A two-helix minibinder against glycine cleavage system protein H

The starting design is a 63-residue minibinder that lays two helices across a largely acidic face of its target, glycine cleavage system protein H from Lentisphaerota. All structures here, and all effects on binding, come from computational prediction rather than measurement.

Target sequence: MQIPKNLLYTIEHAWARKNGNTVVIGITDNLQEMLESIEEVELPHKGDELFIGDNCVSIQHPGGFYDLPAPLTGRVTRVNPAIRTSPELVQTSPYKEGWLFEMEFDDSDELEMLLDQATYIEEAEREL

Starting design: MSERERERRRLERMLPILYRFLFRVQAYAADADGAERERLEEQIRKYIAFIRSTEERLAALDQ

Predicted starting complex, target first:
């Protein structure tokens, strides 16, 4: 189970990679294992306004749907075009090819509140 | 939506999330010691400061 050092995390198992004034969002290796099999992923659309905590991605798996809360407030700038046809990328390459969307963030303090890698390890080592 | 209304909505969403993160990190710190506990305690202080700042900003928007 991989937890990269240079990402920020949520307790809902999203990761965020800062890319200048935007962030790239995906789900962690921990979450994709918990879901067992990802059948379909519904992404936001470019231009969508997100508020922190709003459901922004819906992931279909054998147990039903997992609704991923938005880690930040801002606007979606792009979505991964490969996910619709190849949702298994979220499982096989969660931190690289399996990225979900990119967004601008309104306020950098929301980034500073996210979990660092060391703190997310504590969450990942406890019962989920 | 006006900019004031947008900022209020953002802050109102952020506040319960901050409390959730605070509670989780407090639980982690309770089980930690040494340098790891110190690091987690600094994170706790960060979340407390964010909560206070968020509450102040919400109050300012009500004026």
């Amino acid at each position: 189970m991989q937890i990269p050092k240079n990402l920020l995390y949520t307790i809902e198992h999203a990761w965020a990679r800062k890319n200048g004034n935007t962030v790239v969002i995906g789900i962690t290796d921990n979450l994709q294992e918990m879901l067992e099999s990802i059948e379909e992923v519904e992404l936001p659309h470019k231009g969508d306004e997100l508020f922190i905590g709003d459901n922004c991605v819906s992931i279909q798996h054998p147990g039903g749907f997992y609704d991923l809360p938005a880690p930040l407030t801002g606007r979606v700038t792009r979505v991964n075009p490969a996910i619709r046809t190849s949702p298994e990328l979220v499982q096989t390459s969660p931190y690289k090819e399996g990225w979900l969307f990119e967004m601008e963030f309104d306020d950098s303090d929301e980034l500073e509140m996210l979990l660092d890698q060391a703190t997310y390890i504590e969450e990942a080592e406890r019962e989920l | 939506m006006s900019e004031r209304e947008r900022e209020r909505r953002r802050l109102e969403r952020m506040l319960p999330i901050l409390y959730r993160f605070l509670f989780r990190v407090q639980a982690y710190a309770a089980d930690a010691d040494g340098a790891e506990r110190e690091r987690l305690e600094e994170q706790i202080r960060k979340y407390i400061a964010f909560i206070r700042s968020t509450e102040e900003r919400l109050a300012a928007l009500d004026q």

The binder's first helix supplies most of the interface. Its M14, I17, L18 and F21 gather around the target's M113, which Y47 and F50 also reach from the second helix. Around this nonpolar centre, binder arginines pair with target carboxylates. Each round is compared with the reference, the best design so far, which is initially the starting design.

Round 1 tries F50Y, and binding is predicted to be much poorer. The binder's F50 rests against target D109, E112 and M113, whereas the tyrosine variant has no reliable placement on the target. The added hydroxyl may be hard to accommodate, through either its bulk or its need for a hydrogen-bond partner.

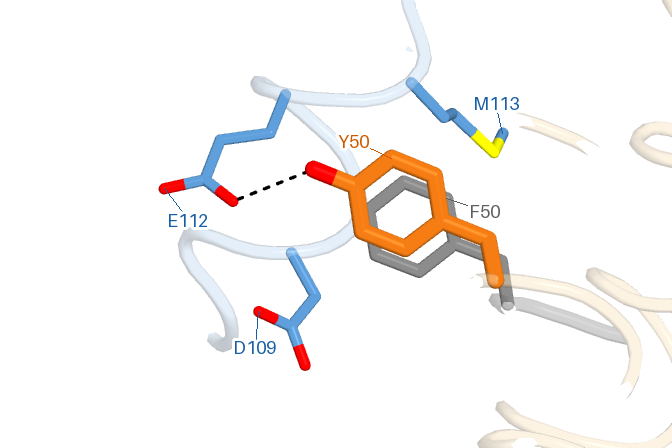
F50Y beside target D109, E112 and M113, with the old side chain in gray, the new one in orange and target residues in blue. These views use one predicted model apiece and draw its polar contacts as dashes; some don't hold up in repeat predictions, and the text doesn't count them.

In round 2, M14E hurts predicted binding severely. The methionine lies against target E110 and M113, and with glutamate the complex cannot be modelled with confidence. A negative charge beside E110 is a plausible cause.

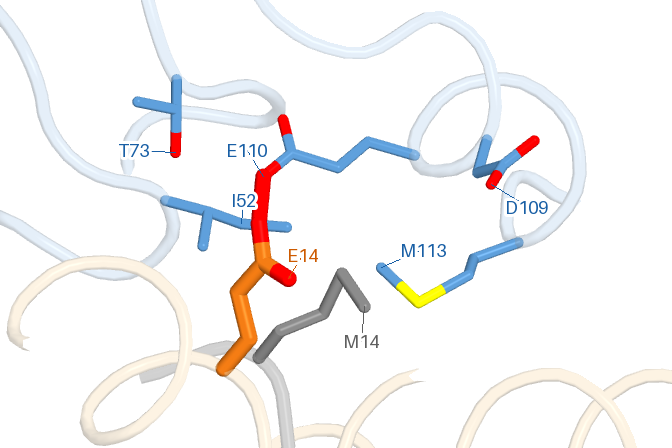
M14E with target I52, T73, D109, E110 and M113.

For round 3, R9K/Y47Q, the forecast is far worse binding. Binder R9 leans on target F51, while Y47 covers target M113 and hydrogen-bonds to its backbone. The variant's pose is uncertain. Losing the aromatic ring looks the more drastic change, but the two swaps cannot be separated.

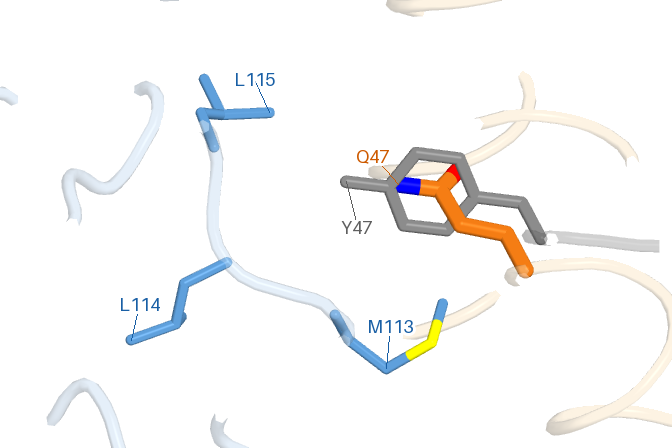
Y47Q with target M113, L114 and L115.

With R24N in place in round 4, predicted binding falls sharply. The binder's arginine touches target I11 and forms a salt bridge with E123. No dependable pose emerges for the variant, perhaps because the short, neutral asparagine has neither the reach nor the charge for that role.

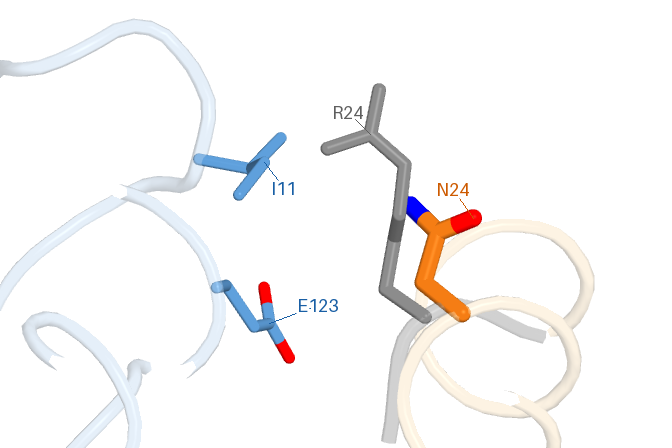
R24N with target I11 and E123.

In round 5, the L18Y/R24L variant's computed affinity decreases greatly. Binder Y18 keeps the leucine's contact with target M113, reaches I52 and hydrogen-bonds to the backbone of E110. Binder L24 touches target I11 and E123 but cannot form the salt bridge. Elsewhere, binder I17 loses target M113 and binder R10 loses target D109. The missing charge at 24 would fit the previous round, though the larger ring at 18 may also disturb the centre.

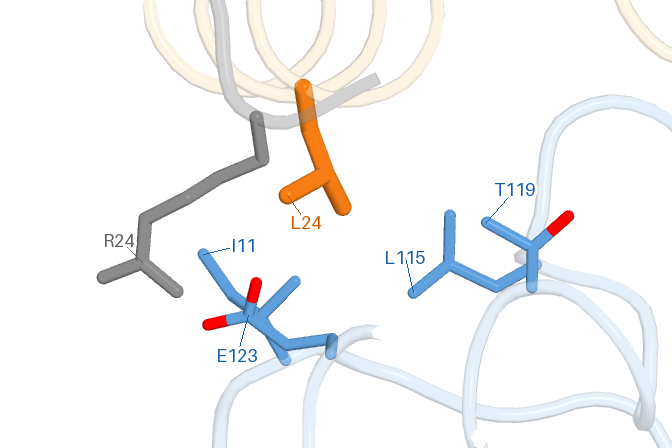
R24L with target I11, L115, T119 and E123.

Round 6, K46R/R57Q, is predicted to lower affinity substantially. In the reference's second helix, K46 hydrogen-bonds to the backbone of target E112, and R57 bridges to target D107 and D109. Glutamine cannot keep those ionic pairs, and the variant finds no convincing position.

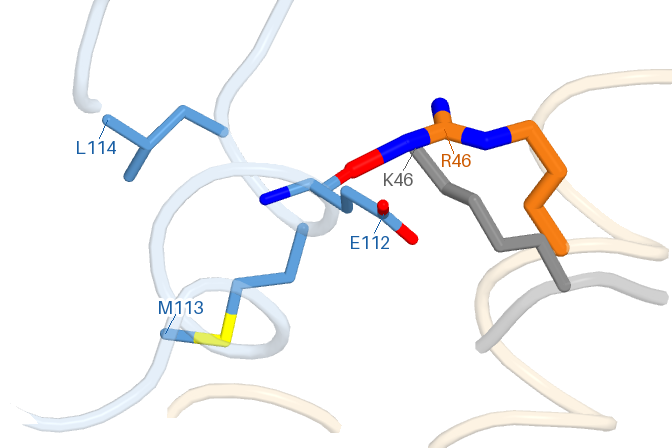
K46R, one of this round's swaps, with target E112, M113 and L114.

If K46R is made alone, as in round 7, binding is likely to be comparable. The binder's arginine makes the same hydrogen bond to the backbone of target E112. This points to R57Q as the probable source of the previous loss. The reference remains the starting design.

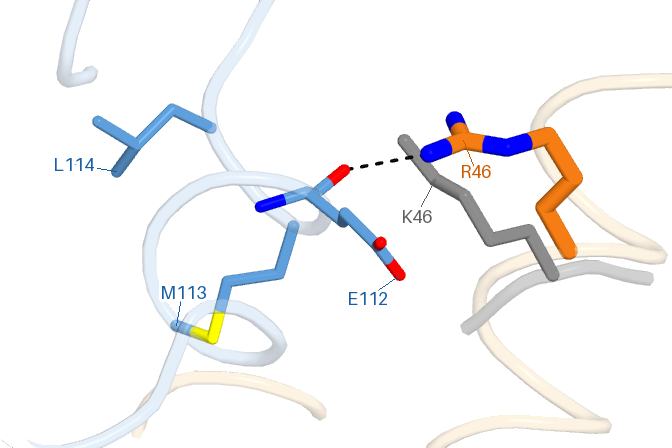
K46R with target E112, M113 and L114.

Y28F, in round 8, hurts predicted binding. The binder's ring still sits against target T119, E122, E123 and R126, but the hydrogen bond to E123 disappears. Since only the hydroxyl is removed, that bond appears to be worth keeping.

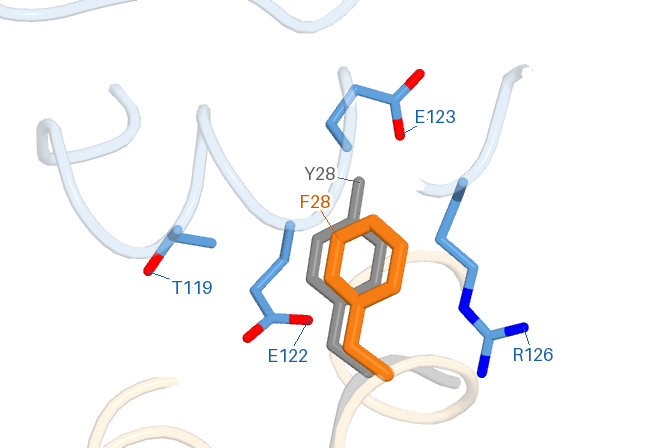
Y28F with target T119, E122, E123 and R126.

The prediction for F21L, in round 9, is better binding. The binder's phenylalanine spreads over target T10, I11, M113, L114 and L115, whereas leucine touches only M113. Binder Q43 gains a hydrogen bond to target T119, and binder R10 loses its salt bridge to target D109. These contacts do not readily explain the gain, although a smaller side chain may let the helices settle more comfortably. F21L enters the reference.

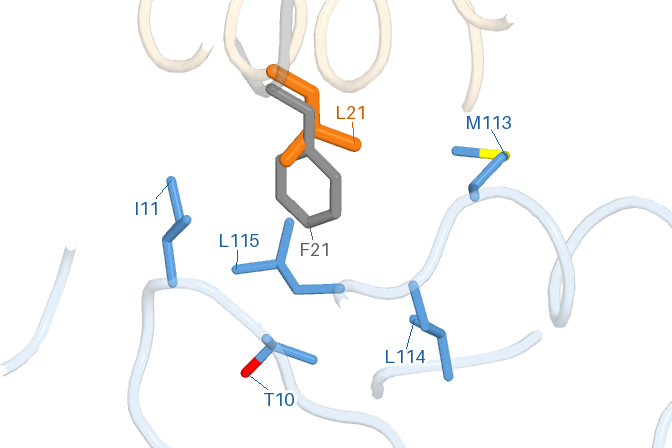
F21L with target T10, I11, M113, L114 and L115.

With M14A/Y47K in round 10, modelled binding falls steeply. Both original binder residues contact target M113, and the variant has no trustworthy pose. Alanine leaves little side chain to pack, and lysine puts a charge in place of a ring, so either or both could weaken the centre.

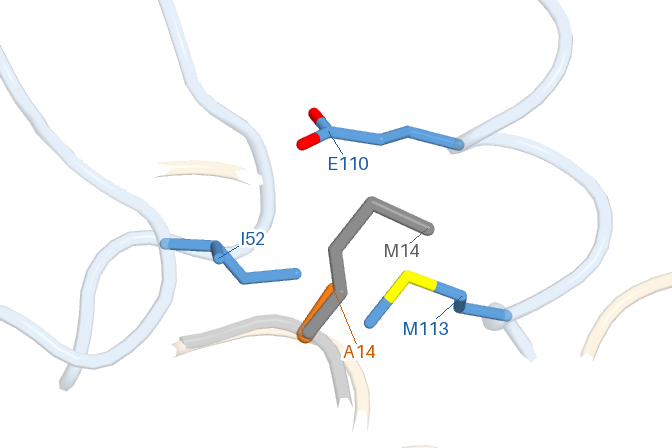
M14A with target I52, E110 and M113.

In round 11, the R13H variant's predicted affinity decreases. The binder's histidine touches target F51 and I52, but the arginine's salt bridge to D54 becomes a hydrogen bond. Binder R20 also gains a salt bridge to target E12. Histidine is mostly uncharged at neutral pH, and the extra contacts apparently do not make up for the lost charge.

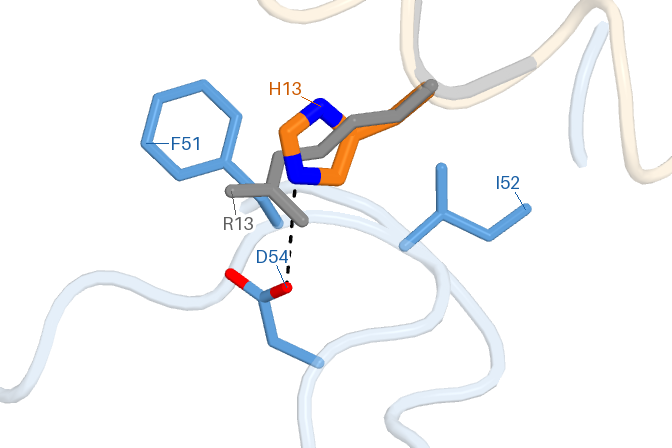
R13H with target F51, I52 and D54.

Round 12, R13K/M14R, is predicted to enhance affinity. Binder K13 keeps the salt bridge to target D54 and lies against I52. Binder R14 retains the methionine's packing on target E110 and M113 while adding salt bridges to D107 and E110. Binder R10 gives up those same partners for target D106, and binder K46 gains a salt bridge to target E112. A long, positive side chain at 14 would suit this spot where glutamate did not, though neither swap is tested alone. Both join the reference.

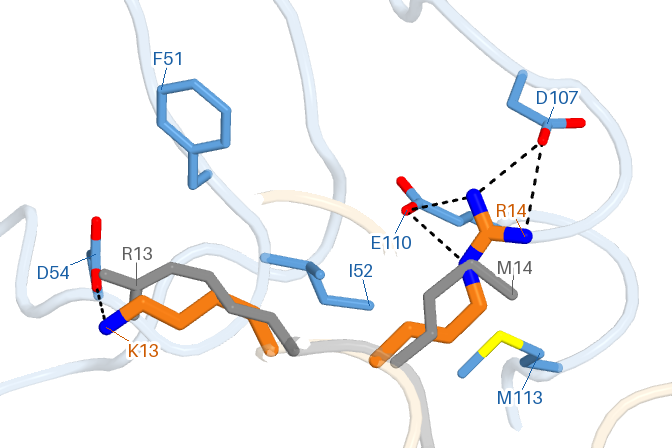
R13K/M14R with target F51, I52, D54, D107, E110 and M113.

If L40E/K46R is made, as in round 13, binding is likely to be poorer. Binder L40 only grazes target T119, while E40 pairs with target R126 but sits near the like-charged E122. Binder R46 keeps the salt bridge to target E112 and adds a backbone hydrogen bond. Nearby pairings shift, with binder E36 gaining target R126 and binder D31 losing it. Because K46R was neutral in an earlier background, L40E is the likelier cause.

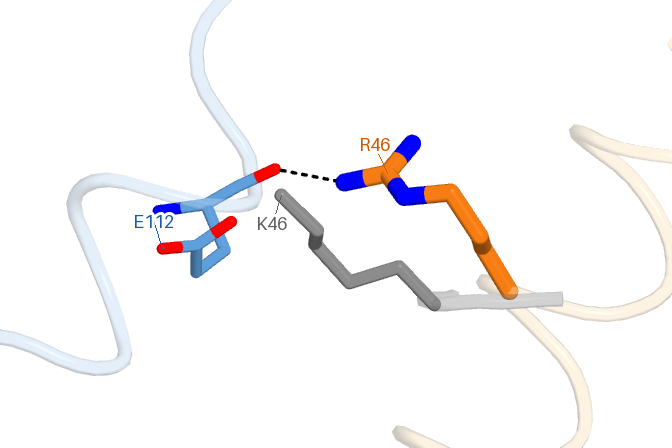
K46R, one of this round's swaps, with target E112.

The R10K/F50L change of round 14 helps predicted binding. Binder K10 keeps the arginine's contact with target T73 and salt bridge to D106, leaves E110, and adds contact with F51 and a salt bridge to D107. Binder L50 stays against target D109 and E112 but no longer reaches M113. A compact side chain at 50 would fit the earlier result with tyrosine, but the lysine's new pairing could equally explain the gain. Both swaps are carried forward.

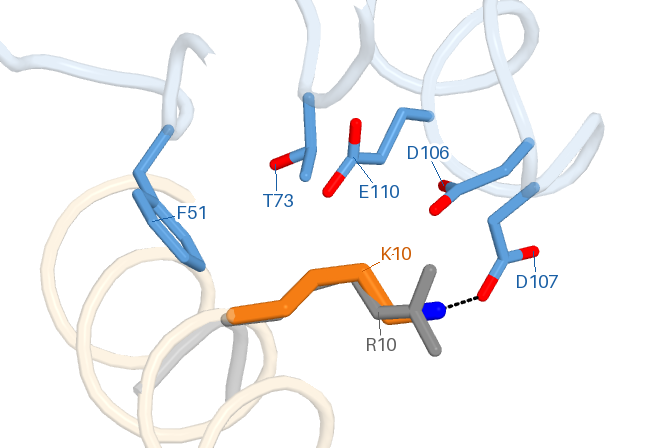
R10K with target F51, T73, D106, D107 and E110.

For round 15, R20L/D31E, the expectation is essentially no change. Binder L20 still touches target I11 but gives up the arginine's salt bridge to E12, and binder R24 loses contact with I11. Binder E31 pairs with target R126 just as aspartate does. The E12 bridge seems dispensable, unless the other swap offsets its loss. The reference stands.

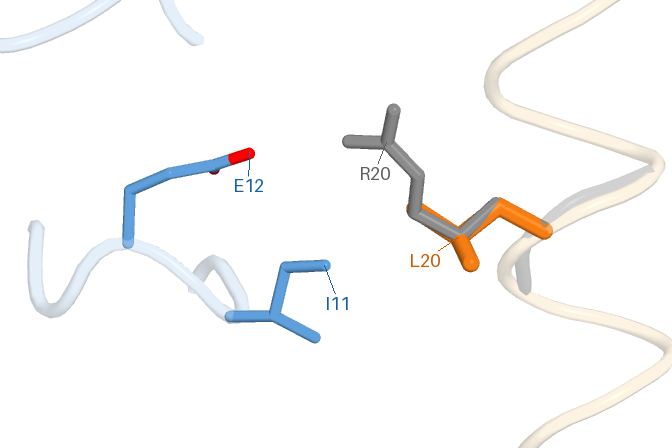
R20L with target I11 and E12.

With R14Y/R57L in round 16, predicted binding drops a long way. In the reference, binder R14 bridges to target D107 and E110, and binder R57 to target D107 and D109. The variant cannot be placed with assurance. Removing both positive charges from one acidic patch is a likely reason, though each swap's share is unknown.

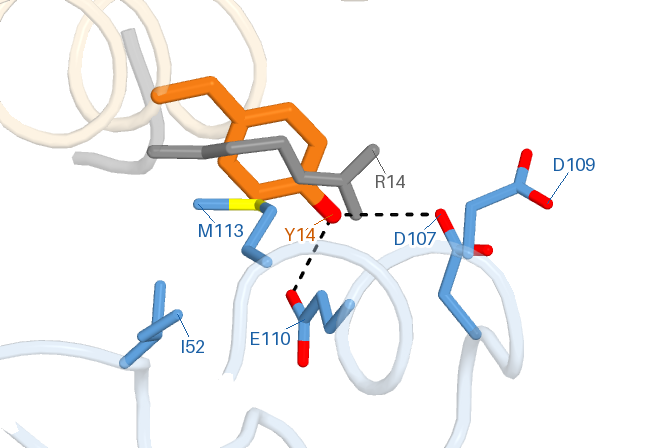
R14Y with target I52, D107, D109, E110 and M113.

The best design is the reference from round 14, carrying R10K/R13K/M14R/F21L/F50L. Its interface is modelled with confidence, and it is predicted to bind far better than the starting design.

Final design: MSERERERRKLEKRLPILYRLLFRVQAYAADADGAERERLEEQIRKYIALIRSTEERLAALDQ

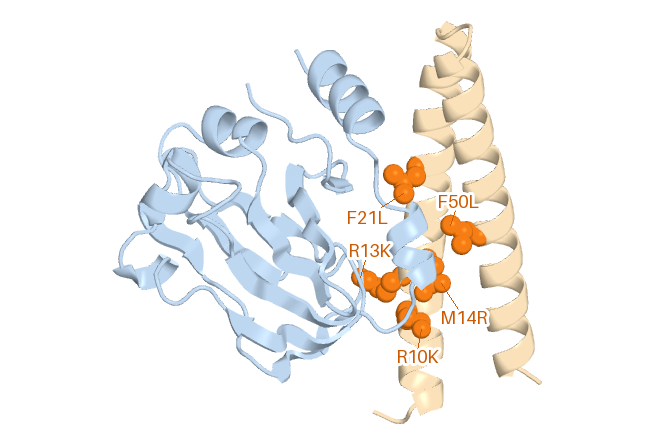
The final complex, with the target in pale blue, the binder in pale orange and side chains that differ from the start as orange spheres.

Against this target, the predictions favor a nonpolar centre flanked by long, positive side chains. Binder I17, L18, L21 and Y47 surround target M113. Leucine is preferred to phenylalanine at 21 and suits 50 alongside K10, while tyrosine at 50 is best avoided. Y47 is prudent to keep, although it was only replaced in paired swaps. Binder Y28 needs its hydroxyl, apparently for target E123.

The favored charges are binder K10, R14 and R57 facing the target's acidic stretch from D106 to E110, K13 facing target D54, and R24 facing target E123. Binder position 46 accepts lysine or arginine, and 20 and 31 appear tolerant. The predictions argue against glutamate at 14 and probably at 40, and against neutral replacements at 13, 24 and 57, even where the replacement brings extra packing.